A minibinder for a bacteriocin immunity protein

A methionine sits partway along one helix of our target, with a glutamine and an isoleucine about a turn away. The target is a bacteriocin immunity protein from Lactococcus petauri, and we followed an 87-residue minibinder against it.

The target sequence: MNNNSKLIKAEENTLNEIYNLILDESITDFEREKLKIAKDLLEKEGNYLVVMKRIQITFMSRSLKGINSKKFNEFYSKLPGIIGLEMENFVGFAAGAFLAPPQPL

The starting binder: DDDLSEEFIVGLANLQNLVPFAKKSGKGNFDEILKAIKNLKKAVKSDIKDIDGDDDVDVDEKSELERIIELLDKLKKEVEIIEKKNQ

In silico complex, binder last:
Amino acid sequence: MNNNSKLIKAEENTLNEIYNLILDESITDFEREKLKIAKDLLEKEGNYLVVMKRIQITFMSRSLKGINSKKFNEFYSKLPGIIGLEMENFVGFAAGAFLAPPQPL
Amino acid sequence: DDDLSEEFIVGLANLQNLVPFAKKSGKGNFDEILKAIKNLKKAVKSDIKDIDGDDDVDVDEKSELERIIELLDKLKKEVEIIEKKNQ
Repeated sequence: MNNNSKLIKAEENTLNEIYNLILDESITDFEREKLKIAKDLLEKEGNYLVVMKRIQITFMSRSLKGINSKKFNEFYSKLPGIIGLEMENFVGFAAGAFLAPPQPL
Repeated sequence: DDDLSEEFIVGLANLQNLVPFAKKSGKGNFDEILKAIKNLKKAVKSDIKDIDGDDDVDVDEKSELERIIELLDKLKKEVEIIEKKNQ
């Protein structure tokens, strides 16, 4: 039996946090819509690195304009750390993940 | 009502991700990261300076550029901390 890895636990916590955000009345309709898409992709395919990057790109301009909800921004601020952890466990270079441009959700 | 280019958004996101990755892994090209931060700051500061000379300025556009400067300053500090630890 494999030991619990930091990655598996972080992925479980991330999915749970997305679930909680989707149910949170304080996030915007746009945030909820895109998080539902992300949740479905994570449950179906489990490609956390790609999905987290797609969330990041989808919301970067909105974050810079200051129009995201407070609760969503709390989650959004964690994305670079989650992505960094995924990159540590990615076979090959992080440069490969850097060179593959993600698409918005 | 300014749309940042997709290339700029992706580049900024990648930069934002590389700093914490370098911090956790102890790996990274810190000089190139600092150079990228410096070049982006210079470009954004030039845009802010041009905007400050124009009475027709969209306040939201200026605020967005100022937030980019804040992000870049935060990333620079994180890189400097990592470099100090890797002495």

Every structure and effect here came from computer prediction, with no experimental confirmation. Each round made replacements in the best binder so far, the template. Replaced residues are always the binder's, and the residues they touch are the target's.

We began with V10L, in the binder's first helix. The starting design could not be placed reliably on the target, so V10 had no known partner. The predicted effect was favorable, and the variant became the template. L10 lay against I57, suggesting that the longer side chain reached a hydrophobic contact beyond valine's range.

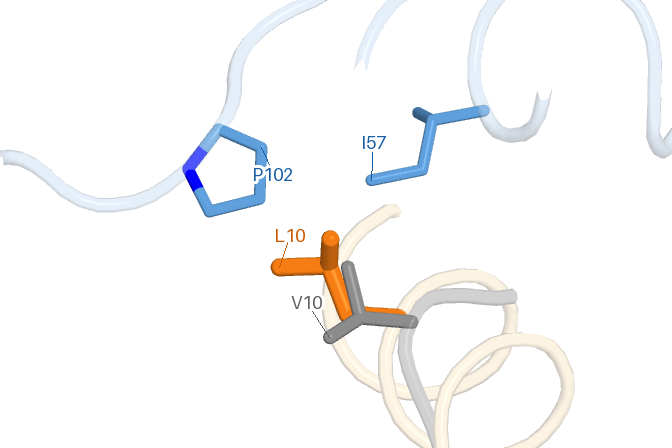
V10L near the target's I57 and P102, with the old side chain gray, the new one orange and target residues blue. The close-ups each come from a single predicted structure, whose polar contacts are dashed; the text goes by what most predictions agree on, which may be fewer bonds.

Next came F21L, replacing a ring that rested on G84, M87 and E88. The computed verdict was a loss. The variant had no dependable pose, so we could only suspect that leucine covered this patch less well in this template.

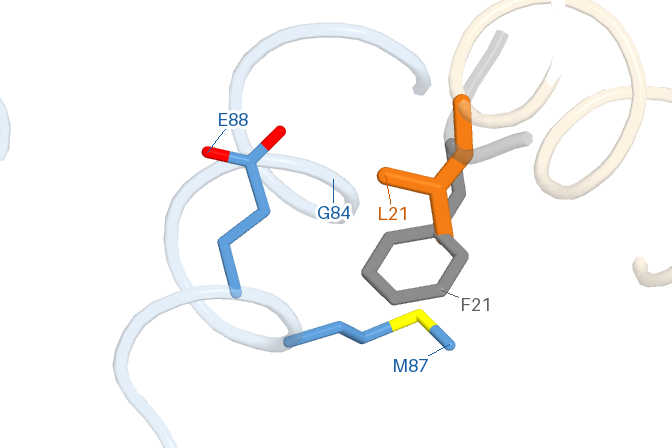
F21L beside the target's G84, M87 and E88.

Round three tried N17G/K24E/E64Q/R67K. N17 had hydrogen-bonded to Q56 and touched I83, while K24 formed a salt bridge with E88 and lay near the like-charged K6. In the binder's third helix, E64 leaned on K65, and R67 hydrogen-bonded to the backbone of L64 and K65. Predicted association was disfavored relative to the template. No clear pose emerged. Removing an amide and putting an acid near E88 were both plausible costs, though neither was isolated.

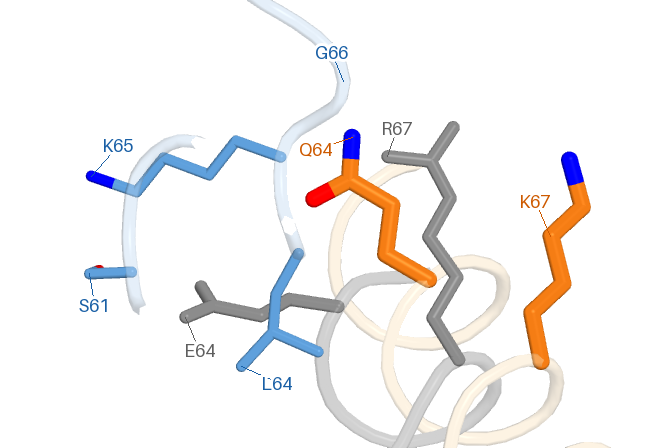
E64Q and R67K, overlaid on the template's pose, near the target's S61, L64, K65 and G66.

L12P replaced a leucine lying against M60. This binder was expected to bind far less tightly, and its position became uncertain. Proline lacks the backbone hydrogen a helix needs, so it probably distorted the first helix besides giving up the leucine's contact.

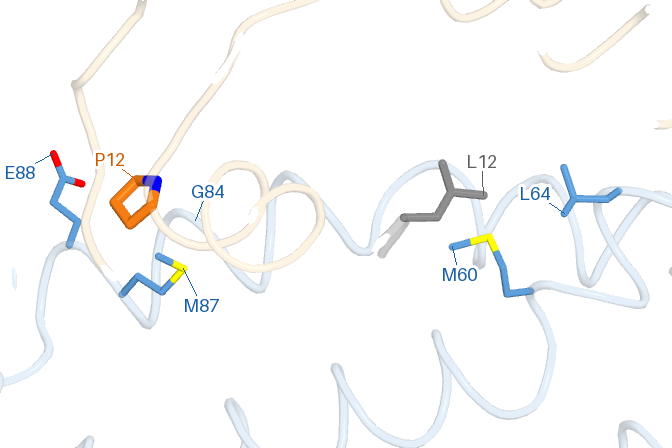
L12P, overlaid on the template's pose, with the target's M60, L64 and M87.

A13I enlarged an alanine that touched Q56. Modelled engagement persisted essentially unchanged, and we kept the template. Isoleucine reached Q56, I57 and M60, and the binder's P20 settled onto P80, but R67 lost its hydrogen bond to the K65 backbone. The added contact apparently brought no net benefit.

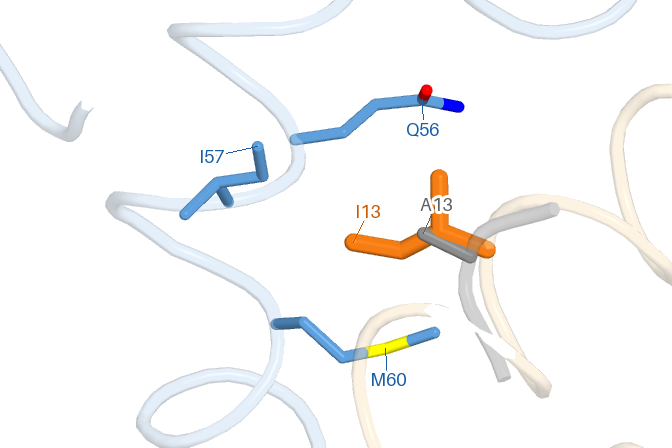
A13I with the target's Q56, I57 and M60.

Round six was P20A, at a proline that only grazed P80. The prediction was favorable, and A20 was carried forward. Alanine sat against P80, A13 reached M60, and the binder's K24 moved onto G81 and L85, no longer close to K6. Relieving the helix of a proline likely let it seat more evenly.

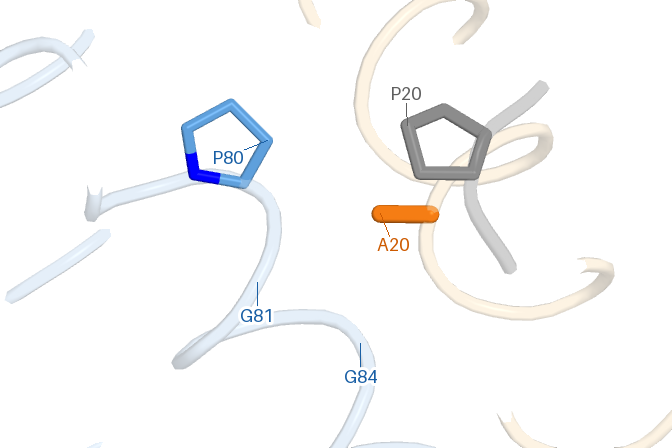
P20A near the target's P80, G81 and G84.

Then came A13G/L18V/A20S/F21H. A13 had touched Q56 and M60, L18 had brushed M87, A20 had met P80, and F21 had covered M87 and E88. The computed verdict was a large loss, with no trustworthy pose. Together these replacements made the binding face less hydrophobic and probably less helical, but we could not apportion the damage.

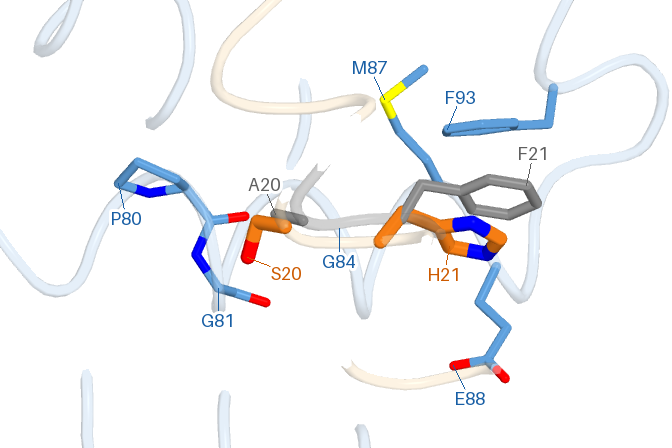
F21H and A20S with the target's P80, G84, M87, E88 and F93.

Round eight combined L4I/L10M/F21L/D54E. The binder's loop residue L4 had skimmed L64, L10 lay on I57 and P102, F21 lay on M87 and E88, and D54, also in a loop, had no lasting partner. Predicted association was on par with the template, which stayed. I4 and E54 behaved like their predecessors, M10 kept only I57, and L21 covered G84, M87 and E88. So leucine at 21 was tolerable in this company, and the contacts did not explain why it had fared worse earlier.

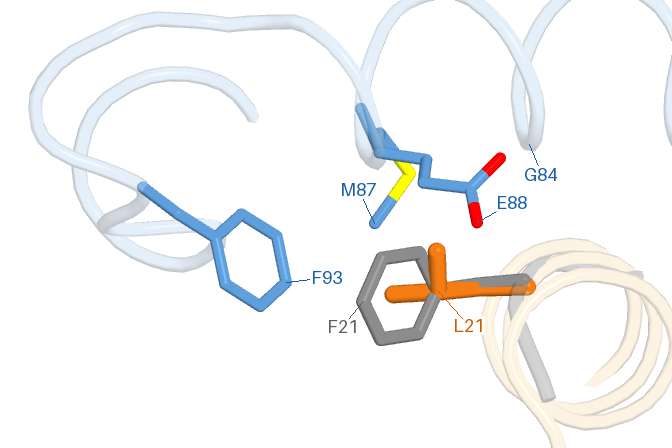
F21L against the target's G84, M87, E88 and F93.

We moved to I9V/Q16L/E64H/I68L. I9 had touched M60, and Q16 had hydrogen-bonded to Q56 while resting on P80. The binder's E64 lay against L64 and K65, and I68 against L64. This variant was expected to bind less tightly. V9 met I57 and M60, and L16 shifted to M60, but H64 and L68 held no stable contact, and A13 and K24 each lost some packing. The missing hydrogen bond and the looser third helix may both have contributed.

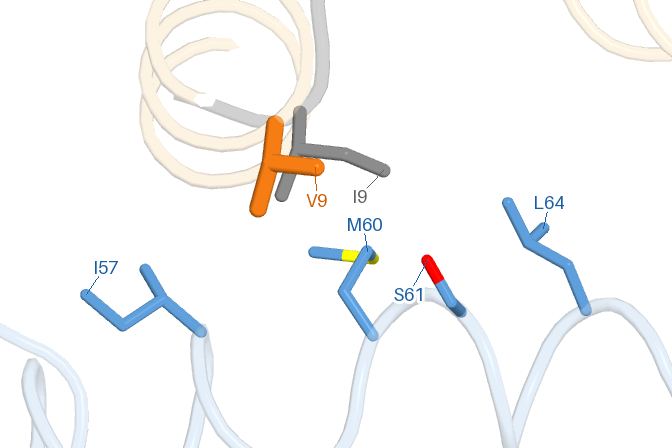
I9V near the target's I57, M60, S61 and L64.

Round ten paired I9L/K24R, where I9 rested on M60 and K24 on G81, G84 and L85. Modelled engagement intensified, and both replacements joined the template. L9 kept M60, while R24 lay over G84 and L85 and formed a salt bridge with E88, although R67 lost its bond to the K65 backbone. The charge pairing was an attractive explanation, but leucine, which suits helices better than isoleucine, could also have helped.

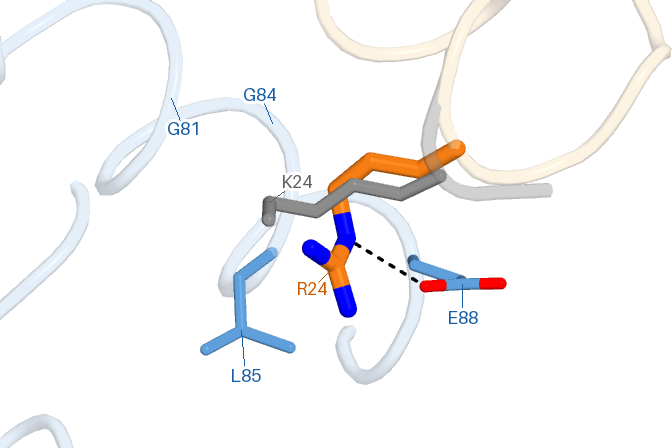
K24R with the target's G81, G84, L85 and E88.

L9A/A13M/R24Y/E64Q followed. L9 had been on M60, A13 on Q56, R24 on G84, L85 and E88, and E64 on L64 and K65. The prediction was strongly unfavorable. A9 and Q64 kept their partners, M13 spread across Q56, I57, M60 and P102, and the binder's S25 met E88. Y24, however, touched only G81 and G84. The lost salt bridge and the smaller side chain at 9 were likely suspects, and crowding at 13 was also possible.

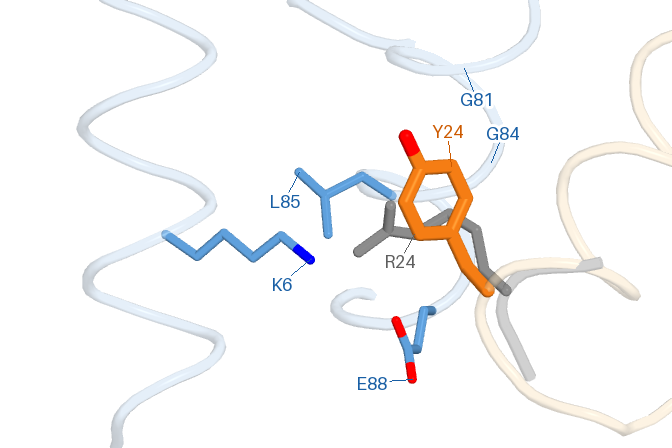
R24Y among the target's K6, G81, G84, L85 and E88.

Round twelve tried A13T/N17L. Both old residues had met Q56, N17 through a hydrogen bond, and N17 also touched I83. The computed verdict was a large loss, and the binder could not be placed with confidence. Leucine's side chain cannot hydrogen-bond, and branched threonine suits helices poorly, so either might have been responsible.

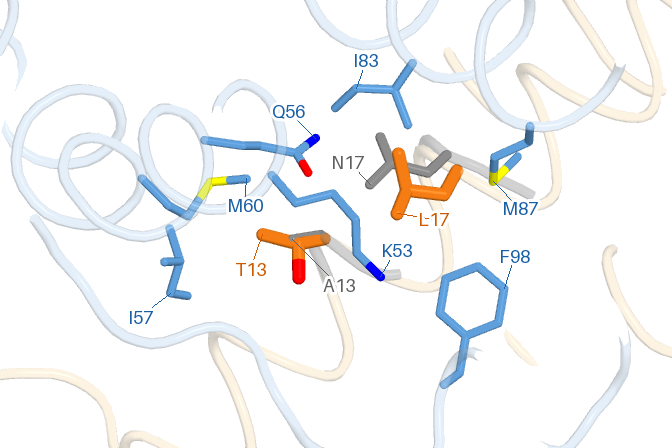
N17L and A13T near the target's Q56, I57, M60 and I83.

N17S changed that same asparagine alone, the partner of Q56 and I83. Predicted association was heavily disfavored relative to the template, again without a reliable pose. Serine is polar but shorter, so the position seemed to need asparagine's reach as well as its hydrogen bonding. That fitted the earlier variants with glycine and leucine.

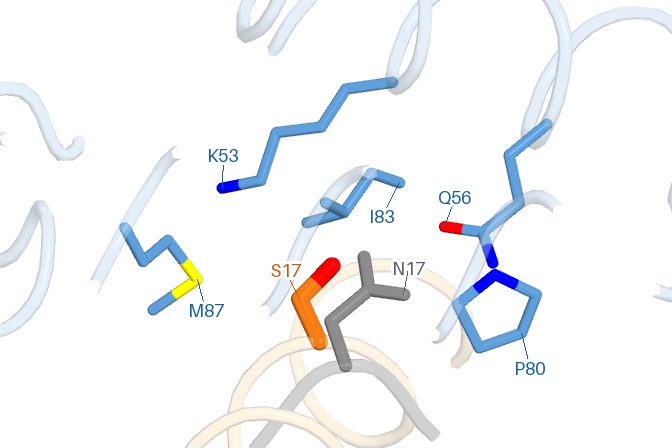
N17S beside the target's Q56, P80 and I83.

Next was A13L/L18I/A20L/R67E. A13 had touched Q56, L18 had grazed M87 and F93, A20 sat on P80, and R67 bonded to the L64 backbone. This binder was expected to bind much less tightly, and no convincing pose was found. Leucines may have crowded the alanine positions, and glutamate cannot donate arginine's hydrogen bond, but these effects were not separated.

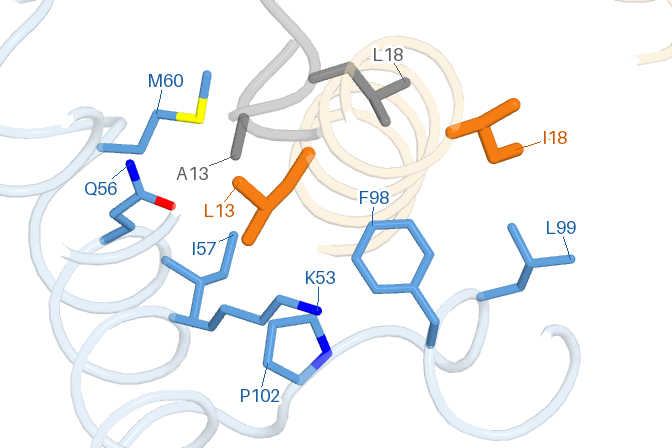
A13L and L18I with the target's Q56, I57, M60 and P102.

Round fifteen brought E6M/S25T/D54E/S63F. The binder's E6 had only brushed P104, and S25 had only brushed E88, while its D54 and S63 had no consistent partners. Modelled engagement intensified, and all four were carried forward. M6 reached I57, T25 rested on E88, and F63 lay against K65. R67 added packing on L64 and a hydrogen bond to the backbone of the target's S63, while E54 stayed out of contact. Extra nonpolar surface around the rim probably helped, though no replacement could be credited individually.

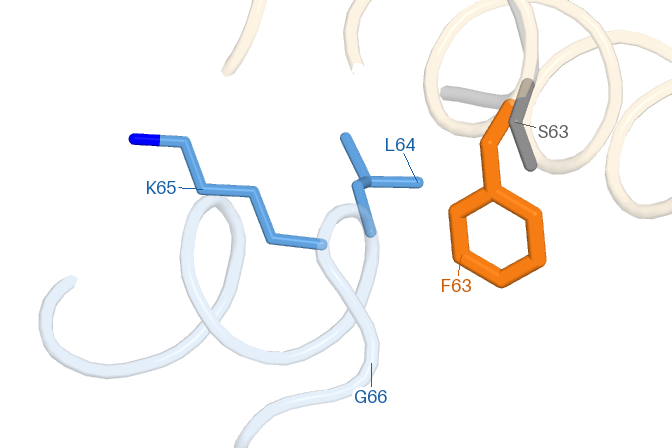
S63F near the target's L64, K65 and G66.

We then returned to A13I, with the alanine touching Q56 and M60. This time the prediction was unfavorable. Isoleucine again added I57, but R67 lost its hydrogen bond to the L64 backbone. Both tests of A13I had cost R67 a bond, hinting that bulk here nudged the third helix out of place.

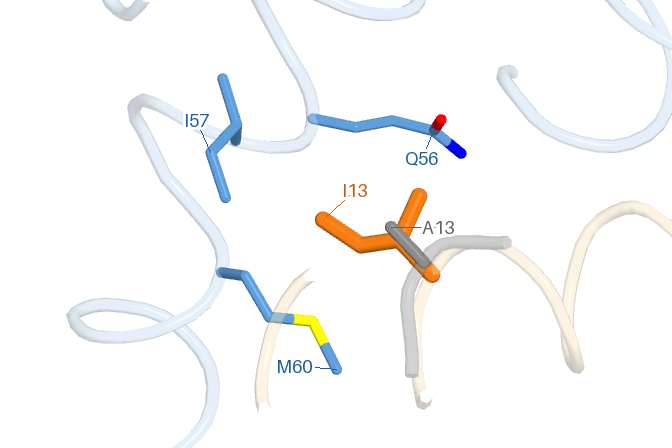
A13I against the target's Q56, I57 and M60.

The best design overall came from round fifteen, carrying E6M/I9L/V10L/P20A/K24R/S25T/D54E/S63F. It was predicted to bind far better than the start, with a confidently modelled interface.

Its sequence: DDDLSMEFLLGLANLQNLVAFAKRTGKGNFDEILKAIKNLKKAVKSDIKDIDGEDDVDVDEKFELERIIELLDKLKKEVEIIEKKNQ

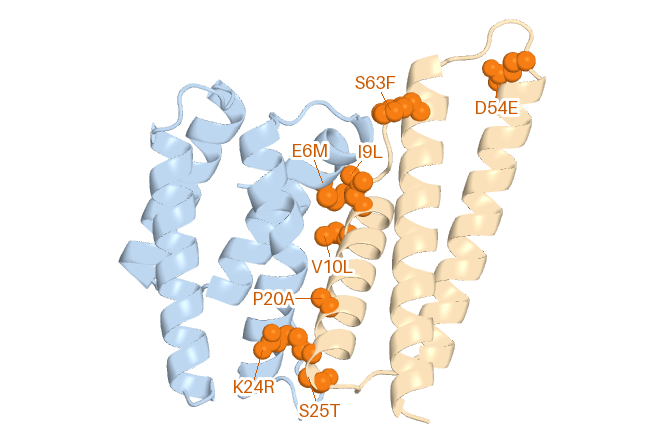
The whole final complex, with the target pale blue, the binder pale orange and side chains that differ from the start as orange spheres.

So what did this target want? The predictions favored an unbroken first helix laying hydrophobic side chains, the binder's M6, L9, L10 and L12, across the target's I57 and M60. They favored asparagine at 17, bonded to Q56 and touching I83, with Q16 and a small A20 against P80. Alanine was enough at 13, where no larger residue came with a gain. Farther along, they favored a large hydrophobe at 21, preferably phenylalanine, over M87 and F93, with arginine at 24 pairing with E88 and T25 alongside.

On the binder's third helix, the favored arrangement set F63, E64 and I68 against the target's L64 and K65, with R67 donating hydrogen bonds to the nearby backbone. The predictions argued most clearly against proline at 12 or 20 and against giving up N17. More tentatively, they warned against bulk at 13 and against losing the positive charge at 24 or 67.